Biochemist: The target is a DUF2783 domain-containing protein from Pseudomonas, and the binder is a nanobody, numbered sequentially along its chain.

Target: MPSEYSLSDVLDRMYQNQLSLEAALMELTLHVEAHGHADVGNNVRGALETIGENAGHIKQGLARLKKLP

Starting nanobody: QVQLQESGGGLVQAGGSLRLSCAASGRTFLIMMDGWFRKAPGKEREFVAAINIVGRKIYYADSVKGRFAFSRDNAKNTVYLQMNSLKPEDTAVYYCVAARDHSIDYDDDDEYEYWGQGTQVTVSS

Predicted complex (target, then binder):
Amino acid sequence: MPSEYSLSDVLDRMYQNQLSLEAALMELTLHVEAHGHADVGNNVRGALETIGENAGHIKQGLARLKKLP
Amino acid sequence: QVQLQESGGGLVQAGGSLRLSCAASGRTFLIMMDGWFRKAPGKEREFVAAINIVGRKIYYADSVKGRFAFSRDNAKNTVYLQMNSLKPEDTAVYYCVAARDHSIDYDDDDEYEYWGQGTQVTVSS
């Protein structure tokens, strides 16, 4: 079984951290939008869309790394 | 963790309406995608609808577009599926689903981490 310090394990942990950070940002974004700052919310959501596009590539790359002998 | 519980299923005549609810509990702030899938006997599980919370986008399967309306109440951590103009072909167990990753393929059931237990919808002719 691979060690916790394998490249794929490290990248998987970074991906999990990214998901947690996005959730934290959305929690704050919903709060500021509810208090009348829709433009700030739109900017955060735009940034998260870019992060999401890259996350999709990272997830695909992780799946390939886990399949390598 | 996140728990999902469906309600609102039942028996209805063709042409009728039902409203399904799905209440989320636990660490609900983790949810970035909500969805509905359904499973009829003898058929593969199929996509019904999804909401991307980050992008504020709602997706529907072609078979339900125009008849079903999907919505989310952020304050209640609850999503709703309003099903109108129901047909016998809509008979299935409906599953509420959720994911932490807002970049998933919304119509791929393997991408969703959290699943409810399902609620039966039966449409009689």
């Amino acid at each position: 079984m691979p060690s916790e310090y394998s490249l794929s394990d490290v990248l998987d942990r970074m991906y999990q951290n990214q998901l947690s950070l996005e959730a934290a940002l959305m929690e704050l974004t919903l709060h500021v939008e509810a208090h009348g700052h829709a433009d700030v919310g739109n900017n955060v959501r735009g940034a998260l869309e870019t992060i999401g596009e890259n996350a999709g590539h990272i997830k695909q790359g992780l799946a390939r790394l886990k399949k390598l002998p | 963790q996140v728990q999902l519980q469906e309600s609102g299923g039942g028996l209805v005549q063709a042409g009728g309406s039902l409203r399904l609810s799905c209440a989320a509990s636990g660490r609900t702030f983790l949810i970035m995608m909500d969805g509905w899938f359904r499973k009829a006997p003898g058929k593969e599980r199929e996509f019904v609808a999804a909401i991307n919370i980050v992008g504020r986008k709602i997706y529907y399967a072609d078979s339900v577009k125009g008849r079903f309306a999907f919505s989310r109440d952020n304050a209640k951590n609850t999503v709703y599926l309003q099903m109108n103009s129901l047909k016998p072909e809509d008979t299935a167990v409906y599953y509420c689903v959720a994911a932490r990753d807002h970049s998933i393929d919304y119509d791929d059931d393997d991408e969703y981490e959290y699943w409810g237990q399902g609620t039966q919808v039966t449409v009689s002719s």

Structural biologist: Every structure and outcome here is a computational prediction, not a measurement.

Biochemist: What does R100F do in the nanobody's CDR3?

Structural biologist: Arg100 hydrogen-bonds to target Gln16 and rests against Leu19. The variant is predicted to bind about as well, so Arg stays. Phe only grazes Leu19, suggesting the hydrogen bond is dispensable.

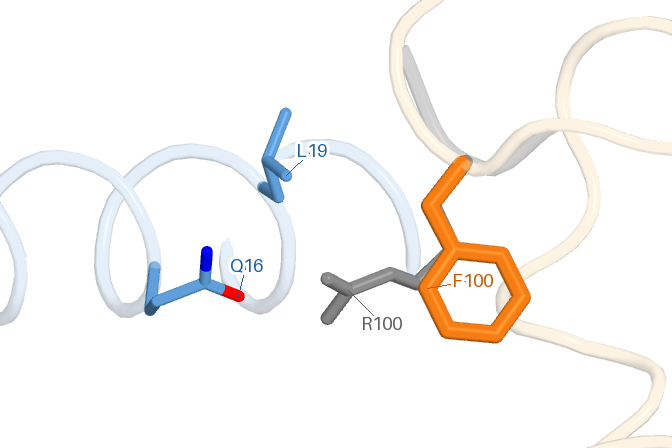
R100F near target Gln16 and Leu19, with the old side chain gray, the new one orange and target residues blue. Here and below, any dashes link polar atoms that lie close in one sampled model; the text goes by what most predictions agree on, which may be fewer bonds.

Biochemist: And S103G, in the same loop?

Structural biologist: Ser103 sits against target Gly52, hydrogen-bonding to its backbone. The variant is predicted to bind better and becomes the current lead. Gly makes little contact, but binder Asp101 now reaches target Ala55, and binder His102 reaches Gly52. Removing the side chain probably lets the loop settle closer to the helix.

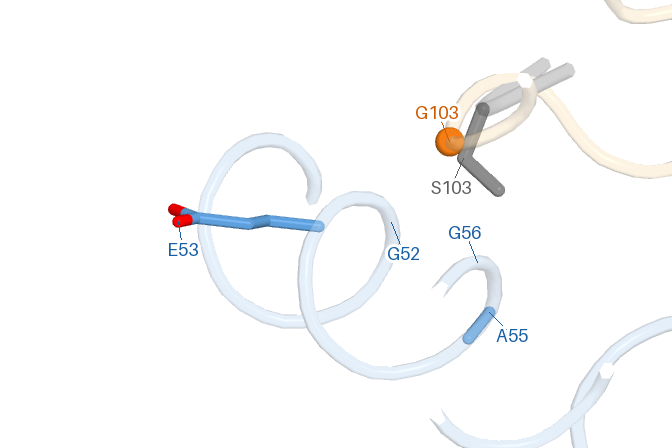
S103G beside target Gly52, Glu53 and Gly56.

Biochemist: What about D101E with G103Q?

Structural biologist: Asp101 hydrogen-bonds to target Tyr15 and contacts Leu19 and Ala55, while Gly103 skims the helix. Predicted binding is essentially unchanged, and neither is kept. Glu retains only the Tyr15 bond, while Gln meets target Glu49, Gly52 and Glu53, so losses and gains may cancel.

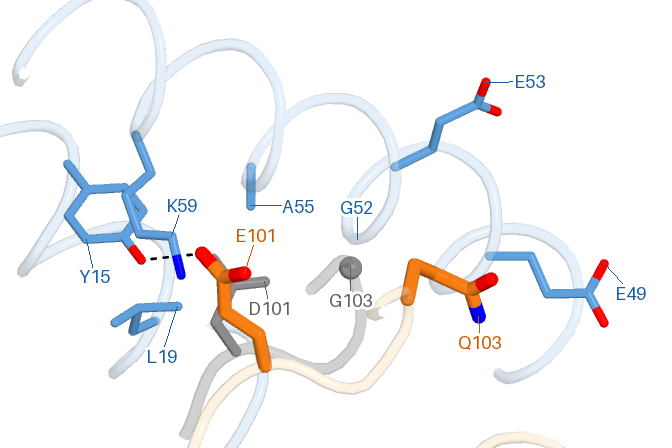
D101E and G103Q with target Tyr15, Glu49, Gly52 and Glu53.

Biochemist: How does V54W fare in CDR2?

Structural biologist: Val54 nestles among target Met26, Arg45 and Leu48, with a backbone hydrogen bond to Arg45. The variant is expected to be a much weaker binder. Trp reaches target Glu22 and Leu25, but the nanobody shifts, and its residues 53 and 54 both lose their backbone bonds to Arg45. The ring seems too bulky.

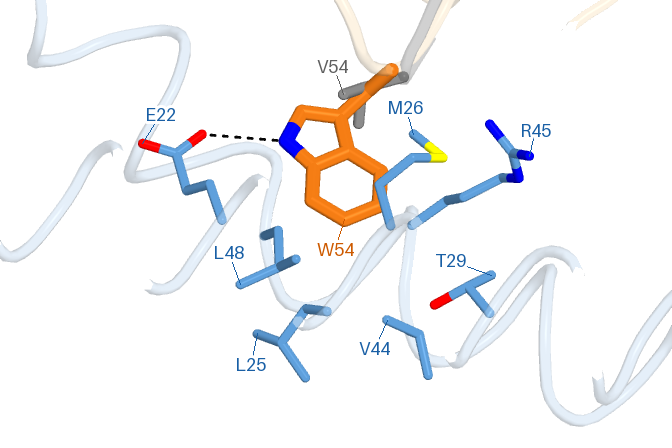
V54W among target Glu22, Leu25, Met26, Arg45 and Leu48.

Biochemist: And R56K, nearby?

Structural biologist: Arg56 forms a salt bridge with target Glu33 and a hydrogen bond with Asn42, while lying against the like-charged Arg45. Predicted binding hardly changes, and Arg stays. Lys loses both polar links, so they may contribute little.

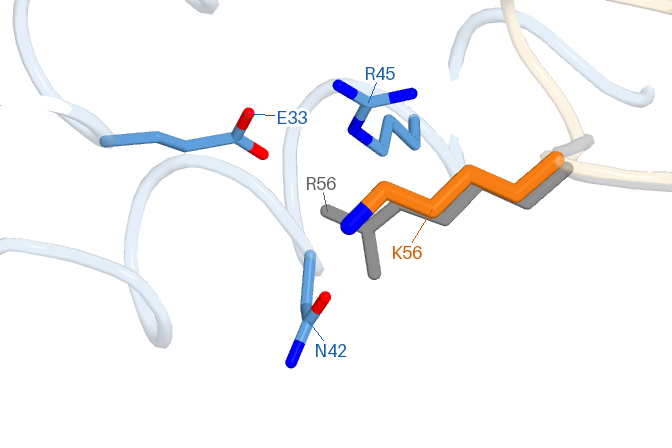
R56K near target Glu33, Asn42 and Arg45.

Biochemist: What happens with I53L and G55T?

Structural biologist: Ile53 bonds to target Arg45 through its backbone, and Gly55 has no lasting contact. This is expected to be a stronger binder and becomes the current lead. Leu keeps the bond, and Thr meets target Glu49. That added contact may explain the gain, though the replacements aren't separated.

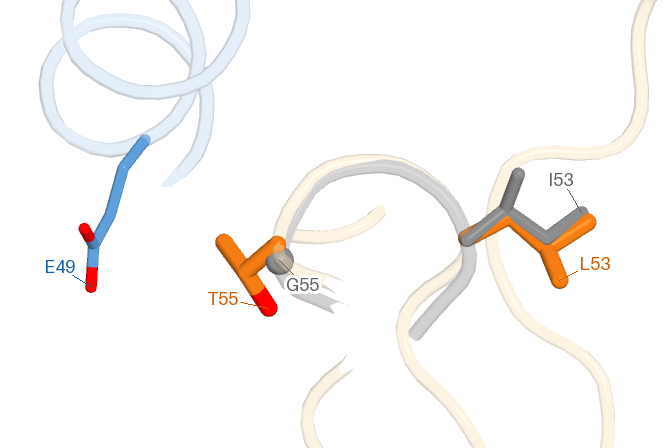
I53L and G55T with target Glu49.

Biochemist: How about M32Q in CDR1, with G103N?

Structural biologist: Met32 lies against target Ala23 and Met26, and Gly103 brushes Gly52. The pair is predicted to bind worse. Gln largely loses that nonpolar contact. Asn meets target Gly52, Ala55 and Lys59, but binder His102 loses its bond to the backbone of target Leu48. Either replacement could be responsible.

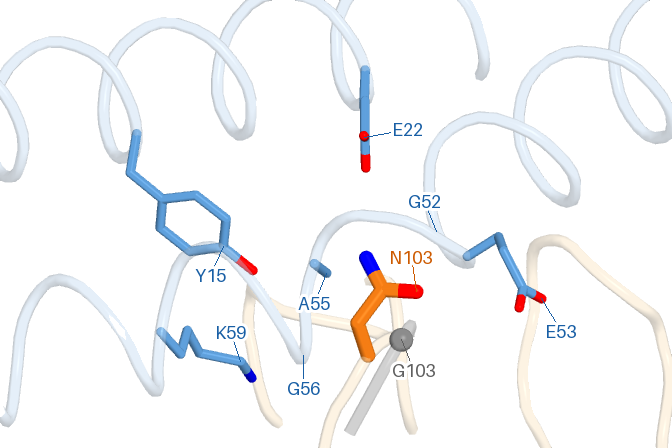
G103N near target Gly52, Ala55 and Lys59.

Biochemist: What does R56K do on the current lead?

Structural biologist: Arg56 still links to target Glu33 and Asn42. The variant is predicted to bind about equally and isn't kept. Lys again drops both links, retaining the contact with target Arg45.

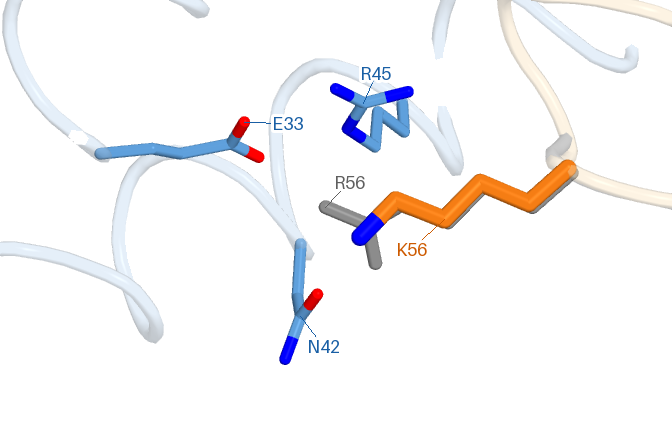
R56K beside target Glu33, Asn42 and Arg45.

Biochemist: And V54I with D101G?

Structural biologist: Val54 contacts target Met26, Arg45 and Leu48, while Asp101 engages Tyr15, Leu19 and Ala55. The variant is predicted to bind far worse. Ile keeps Val's contacts, but Gly loses Tyr15 and Ala55. That loss is a plausible cause, though Ile may share the blame.

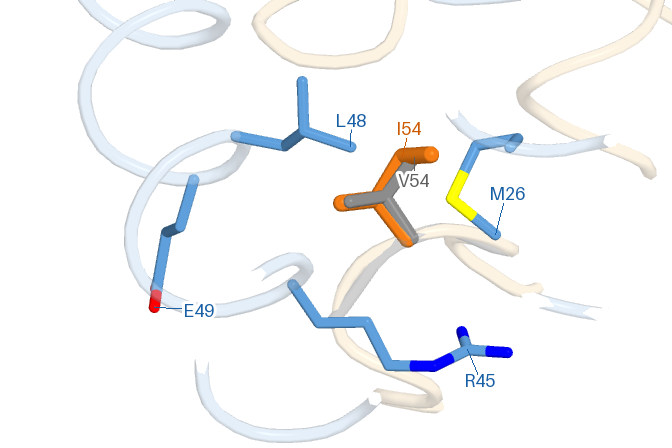
V54I among target Met26, Arg45 and Leu48.

Biochemist: What about D101I with I104D?

Structural biologist: Asp101 holds target Tyr15, and neighboring Ile104 just brushes Gly56 and Lys59. A weaker binder is expected. Ile101 keeps target Leu19 and Ala55 but loses Tyr15, and Asp104 finds no stable partner. Binder Glu111 also loses its salt bridge to target Lys59, so either polar loss may matter.

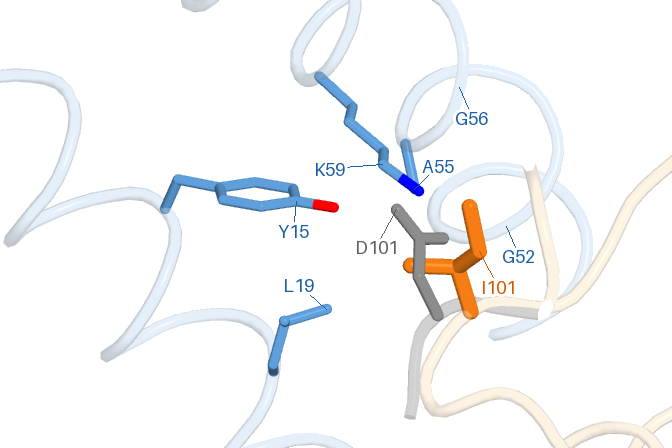
D101I near target Tyr15, Leu19 and Ala55.

Biochemist: And L53V with D101N?

Structural biologist: Leu53 makes its backbone bond to target Arg45, and Asp101 its bond to Tyr15. This is expected to be a comparable binder, so the current lead stands. Both bonds survive, and Asn adds one to the backbone of target Ala55. Position 101 apparently needs no charge.

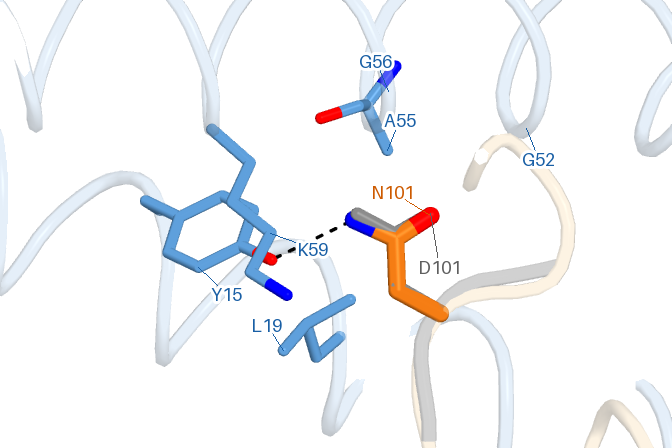
D101N with target Tyr15, Leu19 and Ala55.

Biochemist: What comes of M32L with L53F?

Structural biologist: Met32 touches target Ala23 and Met26, while Leu53 offers only its backbone bond. The variant is predicted to bind better and becomes the current lead. Leu32 contacts target Glu22 and Met26, and Phe keeps the bond while covering Met26 and Leu30. Together they probably bury more of this nonpolar patch.

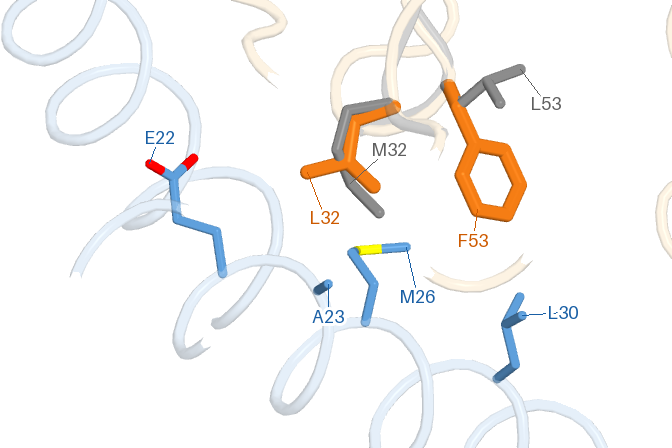
M32L and L53F against target Glu22, Met26 and Leu30.

Biochemist: How do F53M and I104R fare?

Structural biologist: Phe53 covers target Met26 and Leu30, and Ile104 grazes Gly56 and Lys59. The pair is expected to be a far weaker binder. Met loses the ring's contacts, Arg makes only glancing ones, and binder Glu111 loses its backbone bond to target Lys59. Uncovering the patch likely contributes.

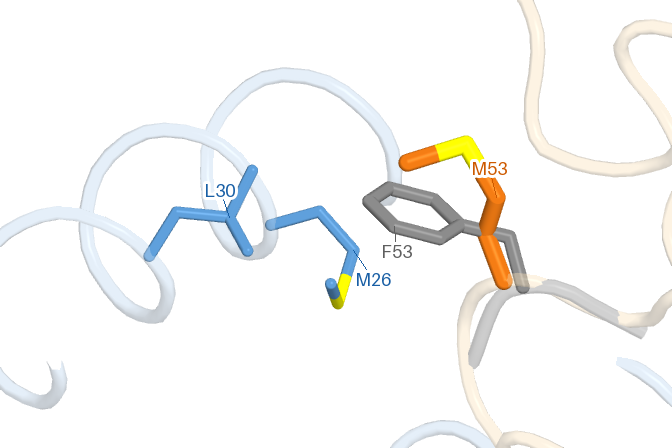
F53M near target Met26 and Leu30.

Biochemist: And D101W alone?

Structural biologist: Asp101 bonds to target Tyr15 beside Leu19 and Ala55. This variant is predicted to bind much worse. Trp lies against target Leu19, Gly56 and Lys59, losing Tyr15 and Ala55. Like Gly and Ile, it lacks the hydrogen bond that Glu and Asn preserve, which suggests that bond matters.

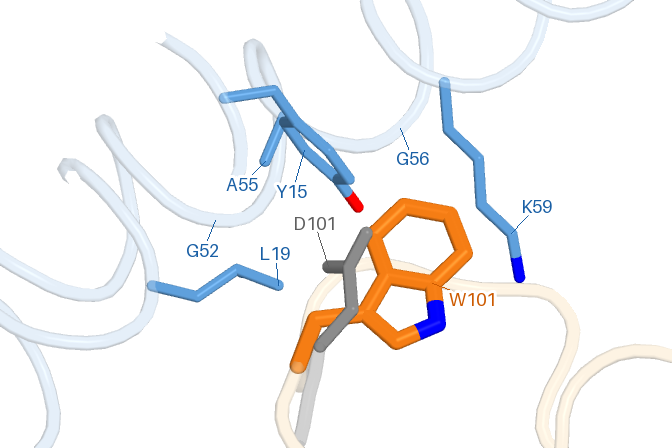
D101W among target Tyr15, Leu19, Gly56 and Lys59.

Biochemist: What about F29Y in CDR1, with V54I?

Structural biologist: Phe29 rests against target Glu27, and Val54 against Met26, Arg45 and Leu48. The variant is predicted to bind worse. Both new residues keep the same partners, so the contacts don't explain it. Both variants containing Ile54 fall behind, but neither isolates it.

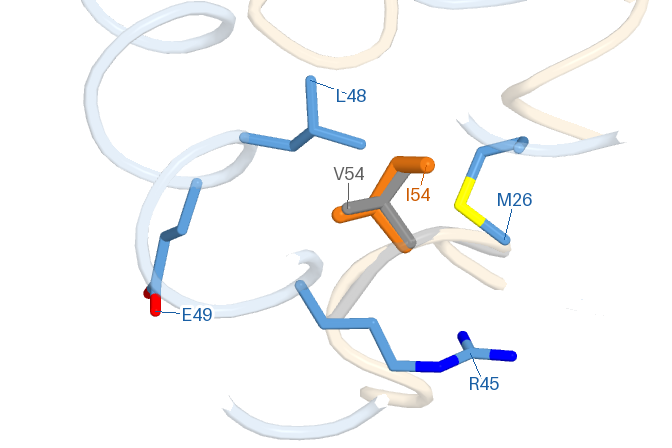
V54I beside target Met26, Arg45 and Leu48.

Biochemist: What does G103L do?

Structural biologist: Gly103 lightly touches target Gly52, Glu53 and Gly56. A much weaker binder is expected. Leu presses against target Gly52 and Ala55, while binder Arg100 loses target Leu19 and binder Asp101 loses Ala55, despite gaining a salt bridge to Lys59. The branched side chain probably displaces the loop.

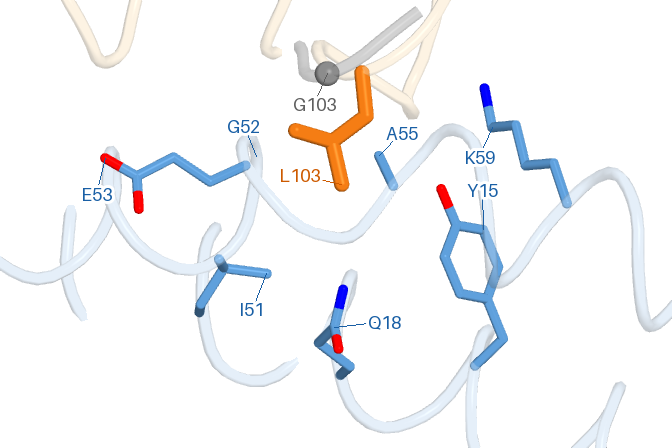
G103L against target Gly52 and Ala55.

Biochemist: And F53L with T55H?

Structural biologist: Phe53 covers target Met26 and Leu30, and Thr55 contacts Glu49. The variant is predicted to bind far worse. Those side-chain contacts vanish, as do binder Lys57's salt bridge to target Glu49 and binder Arg56's bond to Asn42. CDR2 seems to loosen at several points.

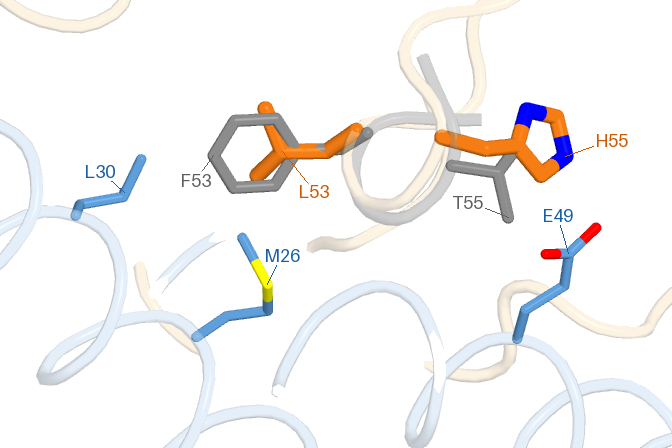
F53L and T55H with target Met26, Leu30 and Glu49.

Biochemist: Which design is best overall?

Structural biologist: The one carrying M32L, I53F, G55T and S103G. It is predicted to bind far better than the start, with a confidently modelled interface.

Final nanobody: QVQLQESGGGLVQAGGSLRLSCAASGRTFLILMDGWFRKAPGKEREFVAAINFVTRKIYYADSVKGRFAFSRDNAKNTVYLQMNSLKPEDTAVYYCVAARDHGIDYDDDDEYEYWGQGTQVTVSS

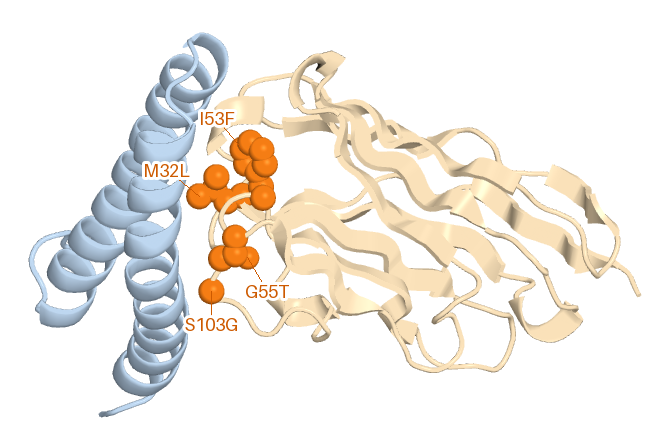
The final complex, with the target pale blue, the binder pale orange and side chains that differ from the start as orange spheres.

Biochemist: So what does this target want from a binder?

Structural biologist: The predictions favor nonpolar cover for target Met26, Leu30 and Leu48, supplied by binder Leu32, Phe53 and a compact Val54, with the backbone at 53 and 54 bonded to target Arg45. They favor Thr55 against target Glu49, although the evidence for 32, 53 and 55 comes from paired replacements.

In CDR3, they favor a polar side chain at 101, such as Asp or Asn, that hydrogen-bonds to target Tyr15, and Gly at 103 facing the helix. Binder His102 and Glu111 add polar links to target Glu22 and Lys59, though neither is varied. Binder positions 56 and 100 look more tolerant. The predictions argue against Trp at 54 or 101, Leu at 103, and giving up the ring at 53.